Nanobody mutations at the surface of limonene-1,2-epoxide hydrolase

The surface of limonene-1,2-epoxide hydrolase covered by this nanobody took in the N-terminal tail, two helical patches, and neighboring strands with their connecting loop. It mixed charged side chains, small nonpolar ones and accessible backbone. Every structure and binding outcome described here came from computation, not experiment.

Target sequence: MSVVRQNAVPQNDLEKLSLEFFDAWSRSDVEELLAYFAPDAVYHNVPLEPLKGTGEIQTFLEGYFSAVHLEIVTPLLATVGSTVLSERIDILTVAGRPPFDLPVAGVMTFNDSGAISEWRDYFDLGAAERGTGMIF

Starting nanobody sequence: EVQLVESGGGVVQPGGSLRLSCAASGSIFSILSRAWYRQAPGKQRELVALINSSGTTLSADSVKGRFTISRVNAKDTVYLQMNSLRPEDTALYYCYMRNRDGTIYEVYWGQGTLVTVSS

Predicted complex (target, then binder):
């Protein structure tokens, strides 16, 4: 039995870039993902402390992919200026657990060069920890 | 649509080996990940091992050093080599695949292949 979910159809270049970025997470390639961020970008999983700059983001990604495989489905996108809003299902795969679907809302701002300058994700941290058995 | 067919399960003594296979057929476009899960009676289905499109793997601590996931993309087949089997490895083993077709994300599960490690 298959479960089918669908990405939004992007309405502009920033939404297309956002979907490409989200898709790249399934490859668990830290160098590939870092290339999307401005050097001074702020990546903030809102229940946690913000990560400032590509150095902190790199450390986070290395730790994250050592334990988690992530696939992201993005049913909704909207754009305000250079900011893309997303509603996603982050499918977290962690060893020894069933797959866990985490609903996430994201706010992602691009600079004039098309790099991510700020990214905030809003989600239920307790649900993520209970579902995966991990402490983030 | 994709179908996943597992094979290779059976009864084995502790310390033995088995090789599970999962062949995918149908409308396969972009495989995001392949995995093996297992479920013992009364227990939650758990990830045993995953391999993503880049070849990166994850494995449960309980099977590290004993089980190896691998794939042959030309055959749309994923394998689980299971060595040094223990009674606690007894479970129904399920093949798992995430497939992407344009904007559509699909999750597929096999029907399961039983592995019994007799004491």
């Amino acid at each position: 039995m298959s479960v089918v979910r669908q990405n939004a159809v992007p309405q502009n270049d920033l939404e297309k870039l956002s979907l490409e970025f989200f898709d790249a997470w399934s490859r668990s390639d830290v160098e590939e993902l870092l290339a999307y961020f401005a050097p001074d970008a702020v990546y903030h999983n809102v229940p946690l402390e913000p990560l400032k700059g590509t150095g902190e983001i790199q450390t986070f990604l290395e730790g994250y992919f050592s334990a988690v495989h992530l696939e992201i489905v993005t049913p909704l996108l909207a754009t305000v200026g250079s900011t893309v809003l997303s509603e996603r299902i982050d499918i977290l795969t962690v060893a020894g657990r069933p797959p866990f679907d985490l609903p996430v809302a994201g706010v992602m701002t691009f600079n004039d060069s098309g790099a991510i300058s700020e990214w905030r994700d809003y989600f239920d941290l307790g649900a993520a920890e209970r579902g995966t058995g991990m402490i983030f | 649509e994709v179908q996943l067919v597992e094979s290779g399960g059976g009864v084995v003594q502790p310390g033995g080996s088995l090789r599970l296979s999962c062949a995918a057929s149908g409308s396969i476009f972009s495989i995001l990940s392949r995995a093996w899960y297992r479920q013992a009676p009364g227990k939650q289905r758990e990830l045993v091992a995953l391999i993503n499109s880049s070849g990166t793997t994850l494995s449960a601590d309980s099977v590290k050093g004993r089980f190896t996931i691998s794939r042959v993309n030309a055959k749309d087949t994923v394998y689980l080599q299971m060595n040094s089997l223990r009674p606690e490895d007894t479970a129904l083993y399920y093949c798992y695949m995430r497939n992407r077709d344009g904007t559509i994300y699909e999750v597929y599960w096999g029907q399961g292949t039983l592995v019994t490690v007799s004491s």

Residues are numbered sequentially along each chain, without an antibody numbering scheme. At the start, the binder's CDR1 lay against target His69 and Glu71, CDR2 covered the region around target Arg27, and CDR3 ran along the tail. Framework residues met the target loop from Ala95 to Pro99. Each trial mutated the working design, the best binder so far, and was compared with it.

Trial 1 changed Ser53 to Val in CDR2 and Tyr105 to Asn in CDR3, and was computed to be strongly unfavorable. Val53 made firmer contact with target Arg27. Asn105 kept the backbone hydrogen bond with target Arg5 and the contact with Val73, but lost the tyrosine's packing and hydrogen bond with Asn7. The shorter side chain probably could not span both tail and strand.

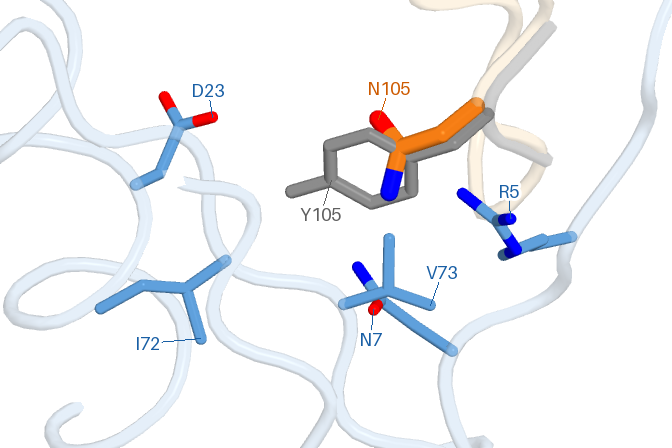
Tyr105 to Asn near target Arg5, Asn7 and Val73, with the old side chain gray, the new one orange and target residues blue. These views use one predicted model apiece and draw its polar contacts as dashes; a bond that most other predictions lack is treated as absent in the text.

Trial 2 combined Ser53 to Tyr, Ser59 to Lys and Arg98 to Leu, and was also computed to be strongly unfavorable. Tyr53 rested on target Arg27, while Lys59 only grazed Ala95, as before. In CDR3, Leu98 removed a like charge near target Arg5 but gave up the salt bridge with Glu71 and the contact with Ile91. Leaving that carboxylate beside a nonpolar group was a plausible cost.

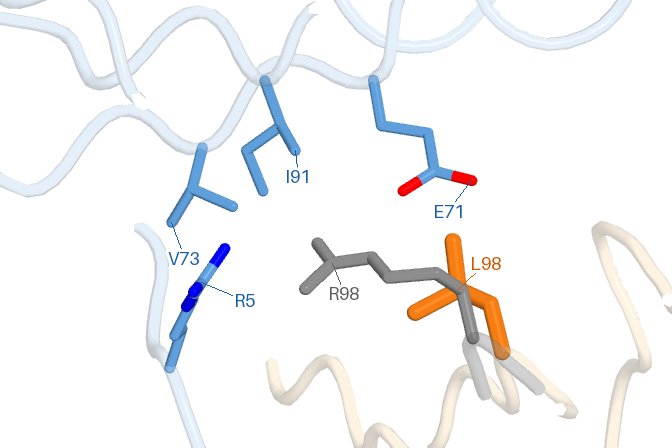
Arg98 to Leu near target Arg5, Glu71 and Ile91.

In trial 3, Tyr105 to Asn returned with Val107 to Ile, for a strongly unfavorable computed result. Ile107 added packing on target Val3 and kept its backbone bond there. Asn105 again let go of target Asn7, and binder Ile104 lost target Gln6. The repeat cast suspicion on removing the tyrosine, though neither trial isolated it.

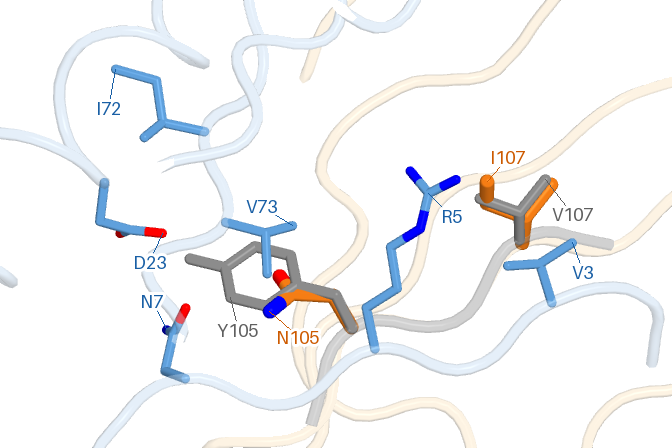
Tyr105 to Asn and Val107 to Ile near target Val3, Arg5, Asn7 and Val73.

Two CDR2 mutations, Asn52 to Gln and Ser54 to Gln, were computed to be highly unfavorable in trial 4. Asn52 had hydrogen-bonded to the target's Ser26 backbone and Ser28, and Ser54 to the Arg27 backbone. Longer side chains may have overshot these partners, but the variant could not be placed reliably, so its contacts were unknown.

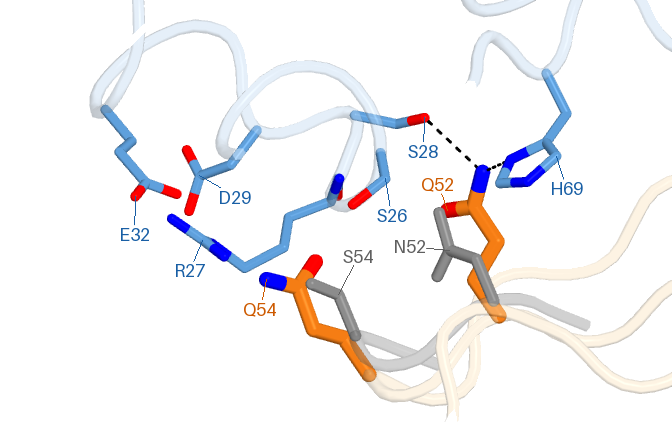
Asn52 to Gln and Ser54 to Gln near target Ser26, Arg27 and Ser28.

Trial 5 changed Ser54 to Lys and Thr56 to Lys, which was computed to be favorable. Lys54 still lay against target Arg27, although the backbone hydrogen bond went, as did binder Asn52's contact with target His69. Where Thr56 had hardly reached the target, Lys56 packed against Ser28 and hydrogen-bonded to the Phe65 backbone. A long side chain ending in a donor seemed to suit that gap. Both lysines entered the working design.

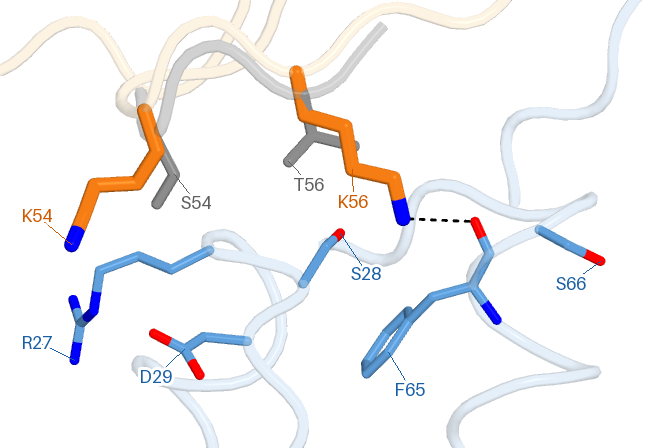
Thr56 to Lys and Ser54 to Lys near target Arg27, Ser28 and Phe65.

Leu58 to Asp and Ile104 to Pro, paired in trial 6, were computed to be strongly unfavorable. Leu58 in CDR2 had covered target Ala67, Val68 and His69, and Ile104 in CDR3 had touched Gln6. No dependable binding arrangement emerged. Burying a carboxylate on a largely nonpolar patch, or constraining CDR3 with proline, could have been responsible.

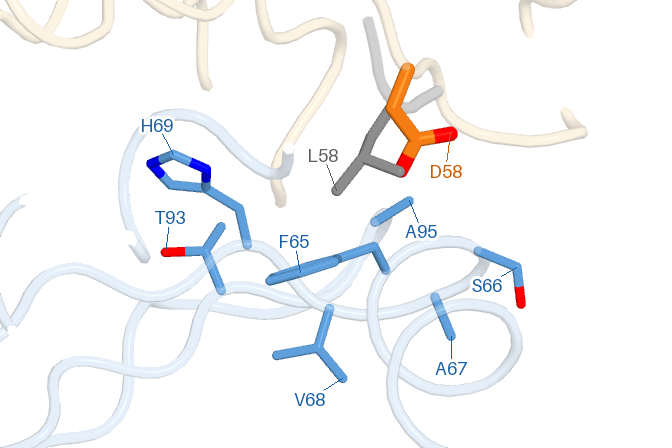
Leu58 to Asp near target Ala67, Val68 and His69.

For trial 7, the CDR2 mutations Leu50 to Phe and Asn52 to Ser gave a very unfavorable computed outcome. Phe50 met target His69 and Thr93 just as leucine had. Ser52, perhaps too short, lost the hydrogen bond to the target's Ser26 backbone. Binder Ser33 also lost target His69, and binder Tyr105 lost a hydrogen bond it had been making to the target's Ile72 backbone.

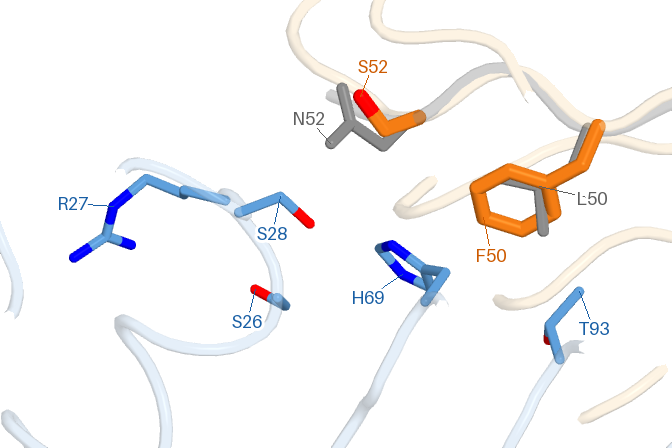
Leu50 to Phe and Asn52 to Ser near target Ser26, His69 and Thr93.

Trial 8 made two CDR3 mutations, Arg100 to Gly and Tyr108 to Gly, and was computed to be strongly unfavorable. The salt bridge from Arg100 to target Asp23 vanished, along with most of Tyr108's contact with target Met1. Hydrogen bonds elsewhere were reshuffled, with new ones to target Ser2 and Asn7 and losses at Gln6 and Ile72. The glycines may also have loosened the loop.

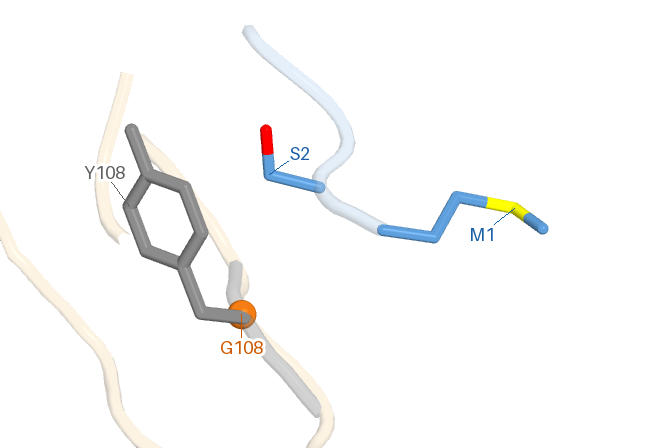
Tyr108 to Gly near target Met1 and Ser2.

Ser33 to Thr in CDR1 with Arg100 to Tyr, in trial 9, was likewise computed to be strongly unfavorable. Thr33 hydrogen-bonded to both His69 and Glu71 of the target. Tyr100 touched target Asp23 but could not pair with its charge, and CDR3 lost contacts with Gln6 and Asn7. Together with trial 8, this suggested that Asp23 needed a positive partner.

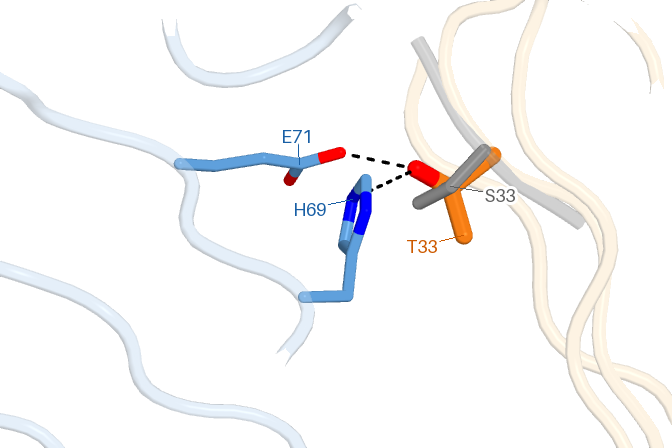
Ser33 to Thr near target His69 and Glu71.

Trial 10 introduced Lys56 to Met and Arg98 to Leu, and the computed effect was highly unfavorable. Met56 had no amine to offer the target's Phe65 backbone and drew away from Ser28. Leu98 again lacked the salt bridge to target Glu71, which also lost its hydrogen bond from binder Ser33. Binder Asn52 regained target His69, apparently little compensation for these polar links.

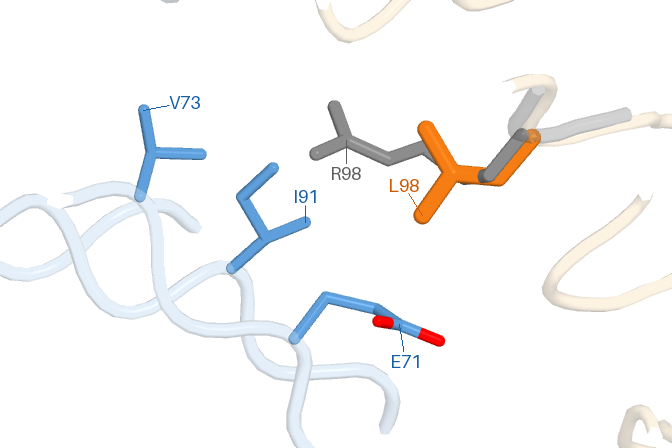
Arg98 to Leu near target Glu71, Val73 and Ile91.

Ser33 to Asp and Tyr105 to Ser were computed to be unfavorable in trial 11. Asp33 hydrogen-bonded to target His69 but put a negative charge beside Glu71. Ser105 kept the backbone bond with target Arg5 while losing Asn7, Ile72 and Val73. Target Glu71 lost binder Leu32 but gained a hydrogen bond from Ser105 and a salt bridge from Arg100, which may have softened the penalty.

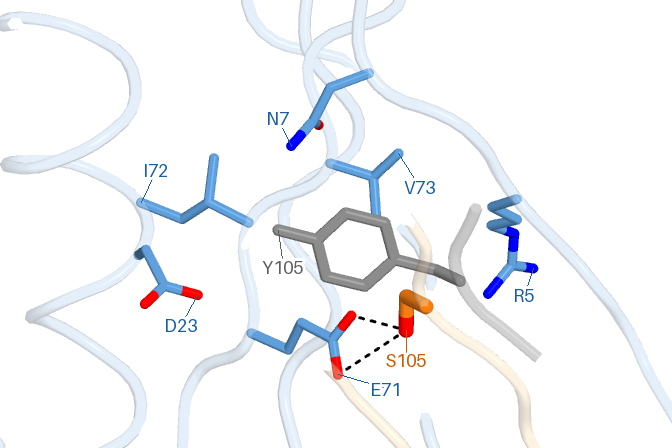
Tyr105 to Ser near target Arg5, Asn7, Glu71, Ile72 and Val73.

In trial 12, the CDR3 mutations Asn99 to Glu and Thr103 to Arg were computed to be favorable. Position 99 had no lasting target contact in either form. Arg103 gave up threonine's hydrogen bond to target Gln6 but lay along Gln6, Asn7 and Val9, keeping the backbone pairing with Asn7 and adding another bond to that backbone. Binder Tyr96 also regained target Pro99. Broader coverage of the tail was the likeliest explanation, and both mutations were carried forward.

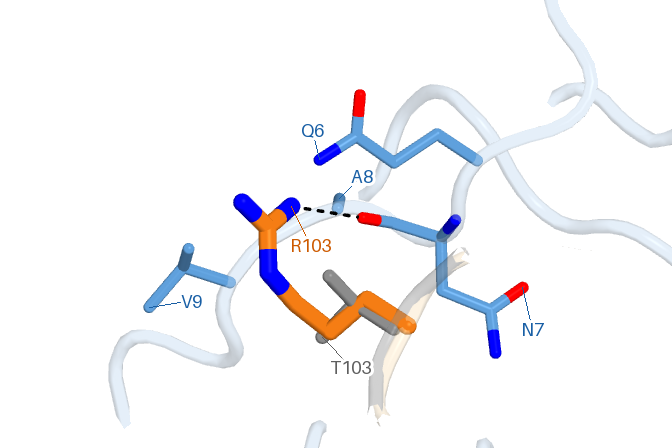
Thr103 to Arg near target Gln6, Asn7 and Val9.

Trial 13 changed Lys54 to Arg and Lys56 to Arg, and was computed to be about neutral. Arg54 formed salt bridges with target Asp29 and Glu32 but brought its charge close to Arg27, effects that may have cancelled. Arg56 kept the bond to the target's Phe65 backbone and added one to the Ser28 backbone, with packing on both residues. The working design retained its lysines.

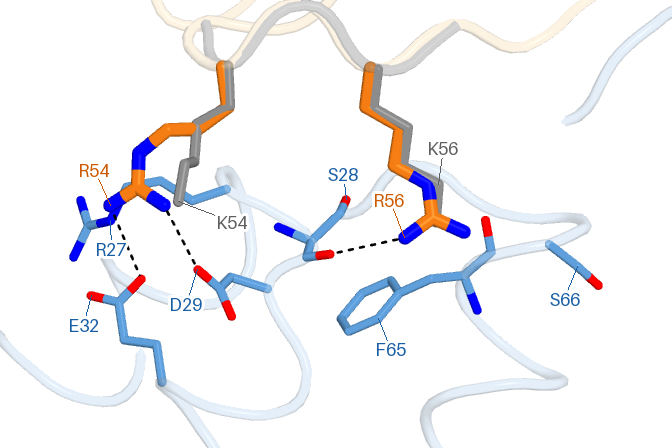
Lys56 to Arg and Lys54 to Arg near target Arg27, Ser28, Asp29, Glu32 and Phe65.

Phe29 to Ser and Ser30 to Ile in CDR1, with Val107 to Glu in CDR3, made trial 14, which was computed to be favorable. None of these positions held a steady target contact before or after, since Val107 had already lost its early bond to target Val3. The contacts therefore did not explain the gain. All three mutations joined the working design.

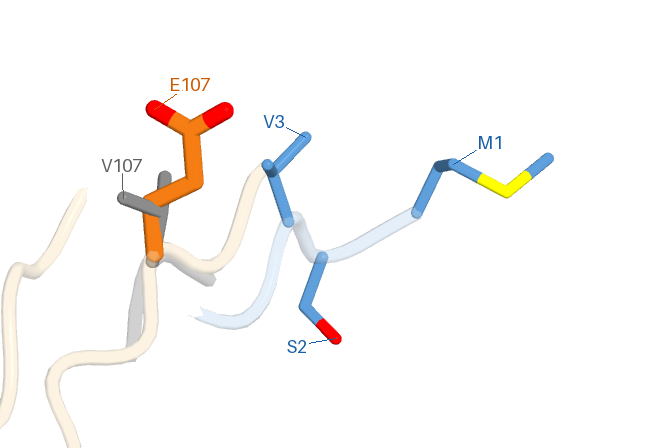
Val107 to Glu near target Met1, Ser2 and Val3.

Trial 15 brought together Ile30 to Asn, Ile104 to Tyr and Glu107 to Ala, with essentially no computed change. Positions 30 and 107 stayed out of contact. Tyr104 added a hydrogen bond to its packing on target Gln6, perhaps offset by binder Arg103 losing that residue and binder Tyr96 losing target Pro99. The mutations were not kept.

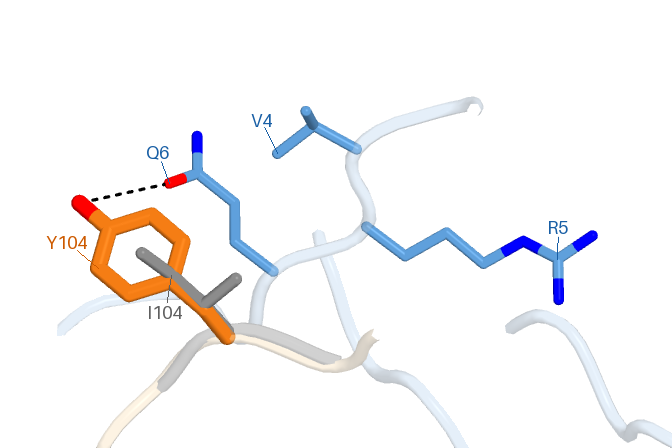
Ile104 to Tyr near target Val4, Arg5 and Gln6.

Arg98 to Tyr with Glu106 to Asp, in trial 16, was computed to be strongly unfavorable. The variant's position on the target was too uncertain to assign contacts. Glu106 had made no steady contact, whereas Arg98 had paired with target Glu71, so losing the positive charge was the more likely cause, consistent with the leucine variants.

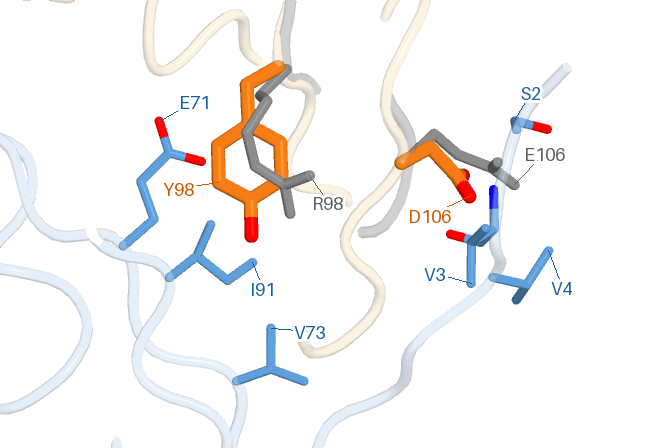
Arg98 to Tyr and Glu106 to Asp, laid onto the working design's pose, near target Val3, Glu71 and Ile91.

Trial 17 altered CDR2 with Leu50 to Ser, Asn52 to Tyr and Lys54 to Glu, and the computed result was very unfavorable. Ser50 no longer reached target His69 or Thr93. Tyr52 touched His69 but lost asparagine's bonds to the target's Ser26 and Arg27 backbone, and Glu54 scarcely met Arg27 despite their opposite charges. Binder Ser33 lost both its partners and binder Lys56 its packing on target Phe65, suggesting a wider disturbance.

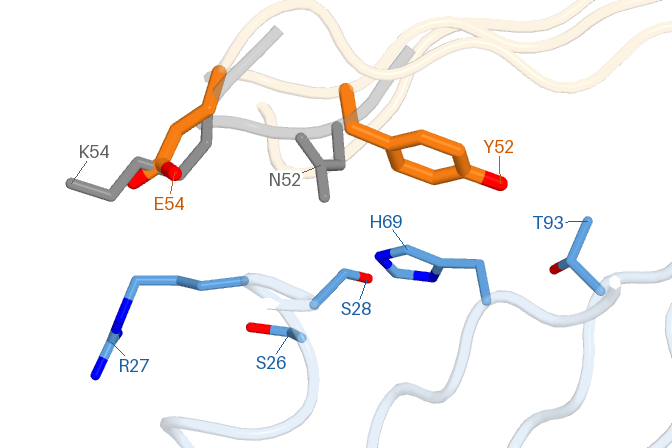
Asn52 to Tyr and Lys54 to Glu near target Ser26, Arg27 and His69.

The best design was the product of trial 14. It carried Phe29 to Ser, Ser30 to Ile, Ser54 to Lys, Thr56 to Lys, Asn99 to Glu, Thr103 to Arg and Val107 to Glu. It was computed to be far more favorable than the start, with a confidently predicted interface.

Final nanobody sequence: EVQLVESGGGVVQPGGSLRLSCAASGSISIILSRAWYRQAPGKQRELVALINSKGKTLSADSVKGRFTISRVNAKDTVYLQMNSLRPEDTALYYCYMRERDGRIYEEYWGQGTLVTVSS

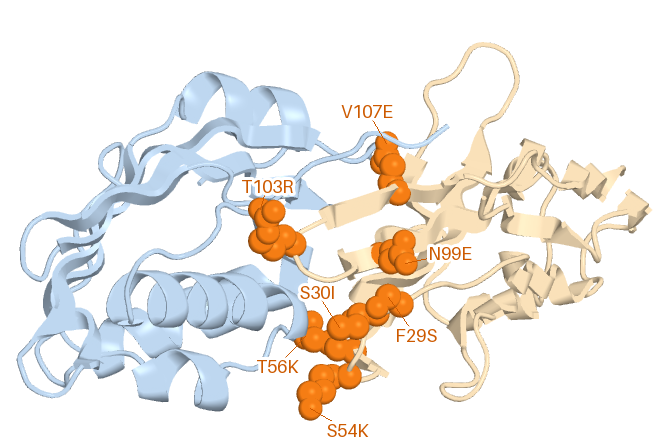
The final complex, with the target pale blue, the binder pale orange and side chains that differ from the start as orange spheres.

Because mutations always came in groups, the preferences at single positions remained inferences. The predictions favored positive side chains at binder positions 98 and 100, facing target Glu71 and Asp23, and a small neutral donor at 33 beside Glu71. Along the target's tail they favored Tyr105, spanning Asn7 and Val73, and a long Arg103. In CDR2 they favored Asn52 against the target's Ser26 and Arg27 backbone, with lysine or arginine at 54 and 56, the latter reaching the Phe65 backbone. Binder Leu50 and Leu58 supplied nonpolar cover around target His69, while framework Tyr37 and Leu47, never varied, held the loop from Ala95 to Pro99.

The changes to avoid, by these predictions, were removing either salt bridge, shrinking Tyr105, resizing Asn52, placing an acid beside target Glu71, and making either CDR2 leucine polar.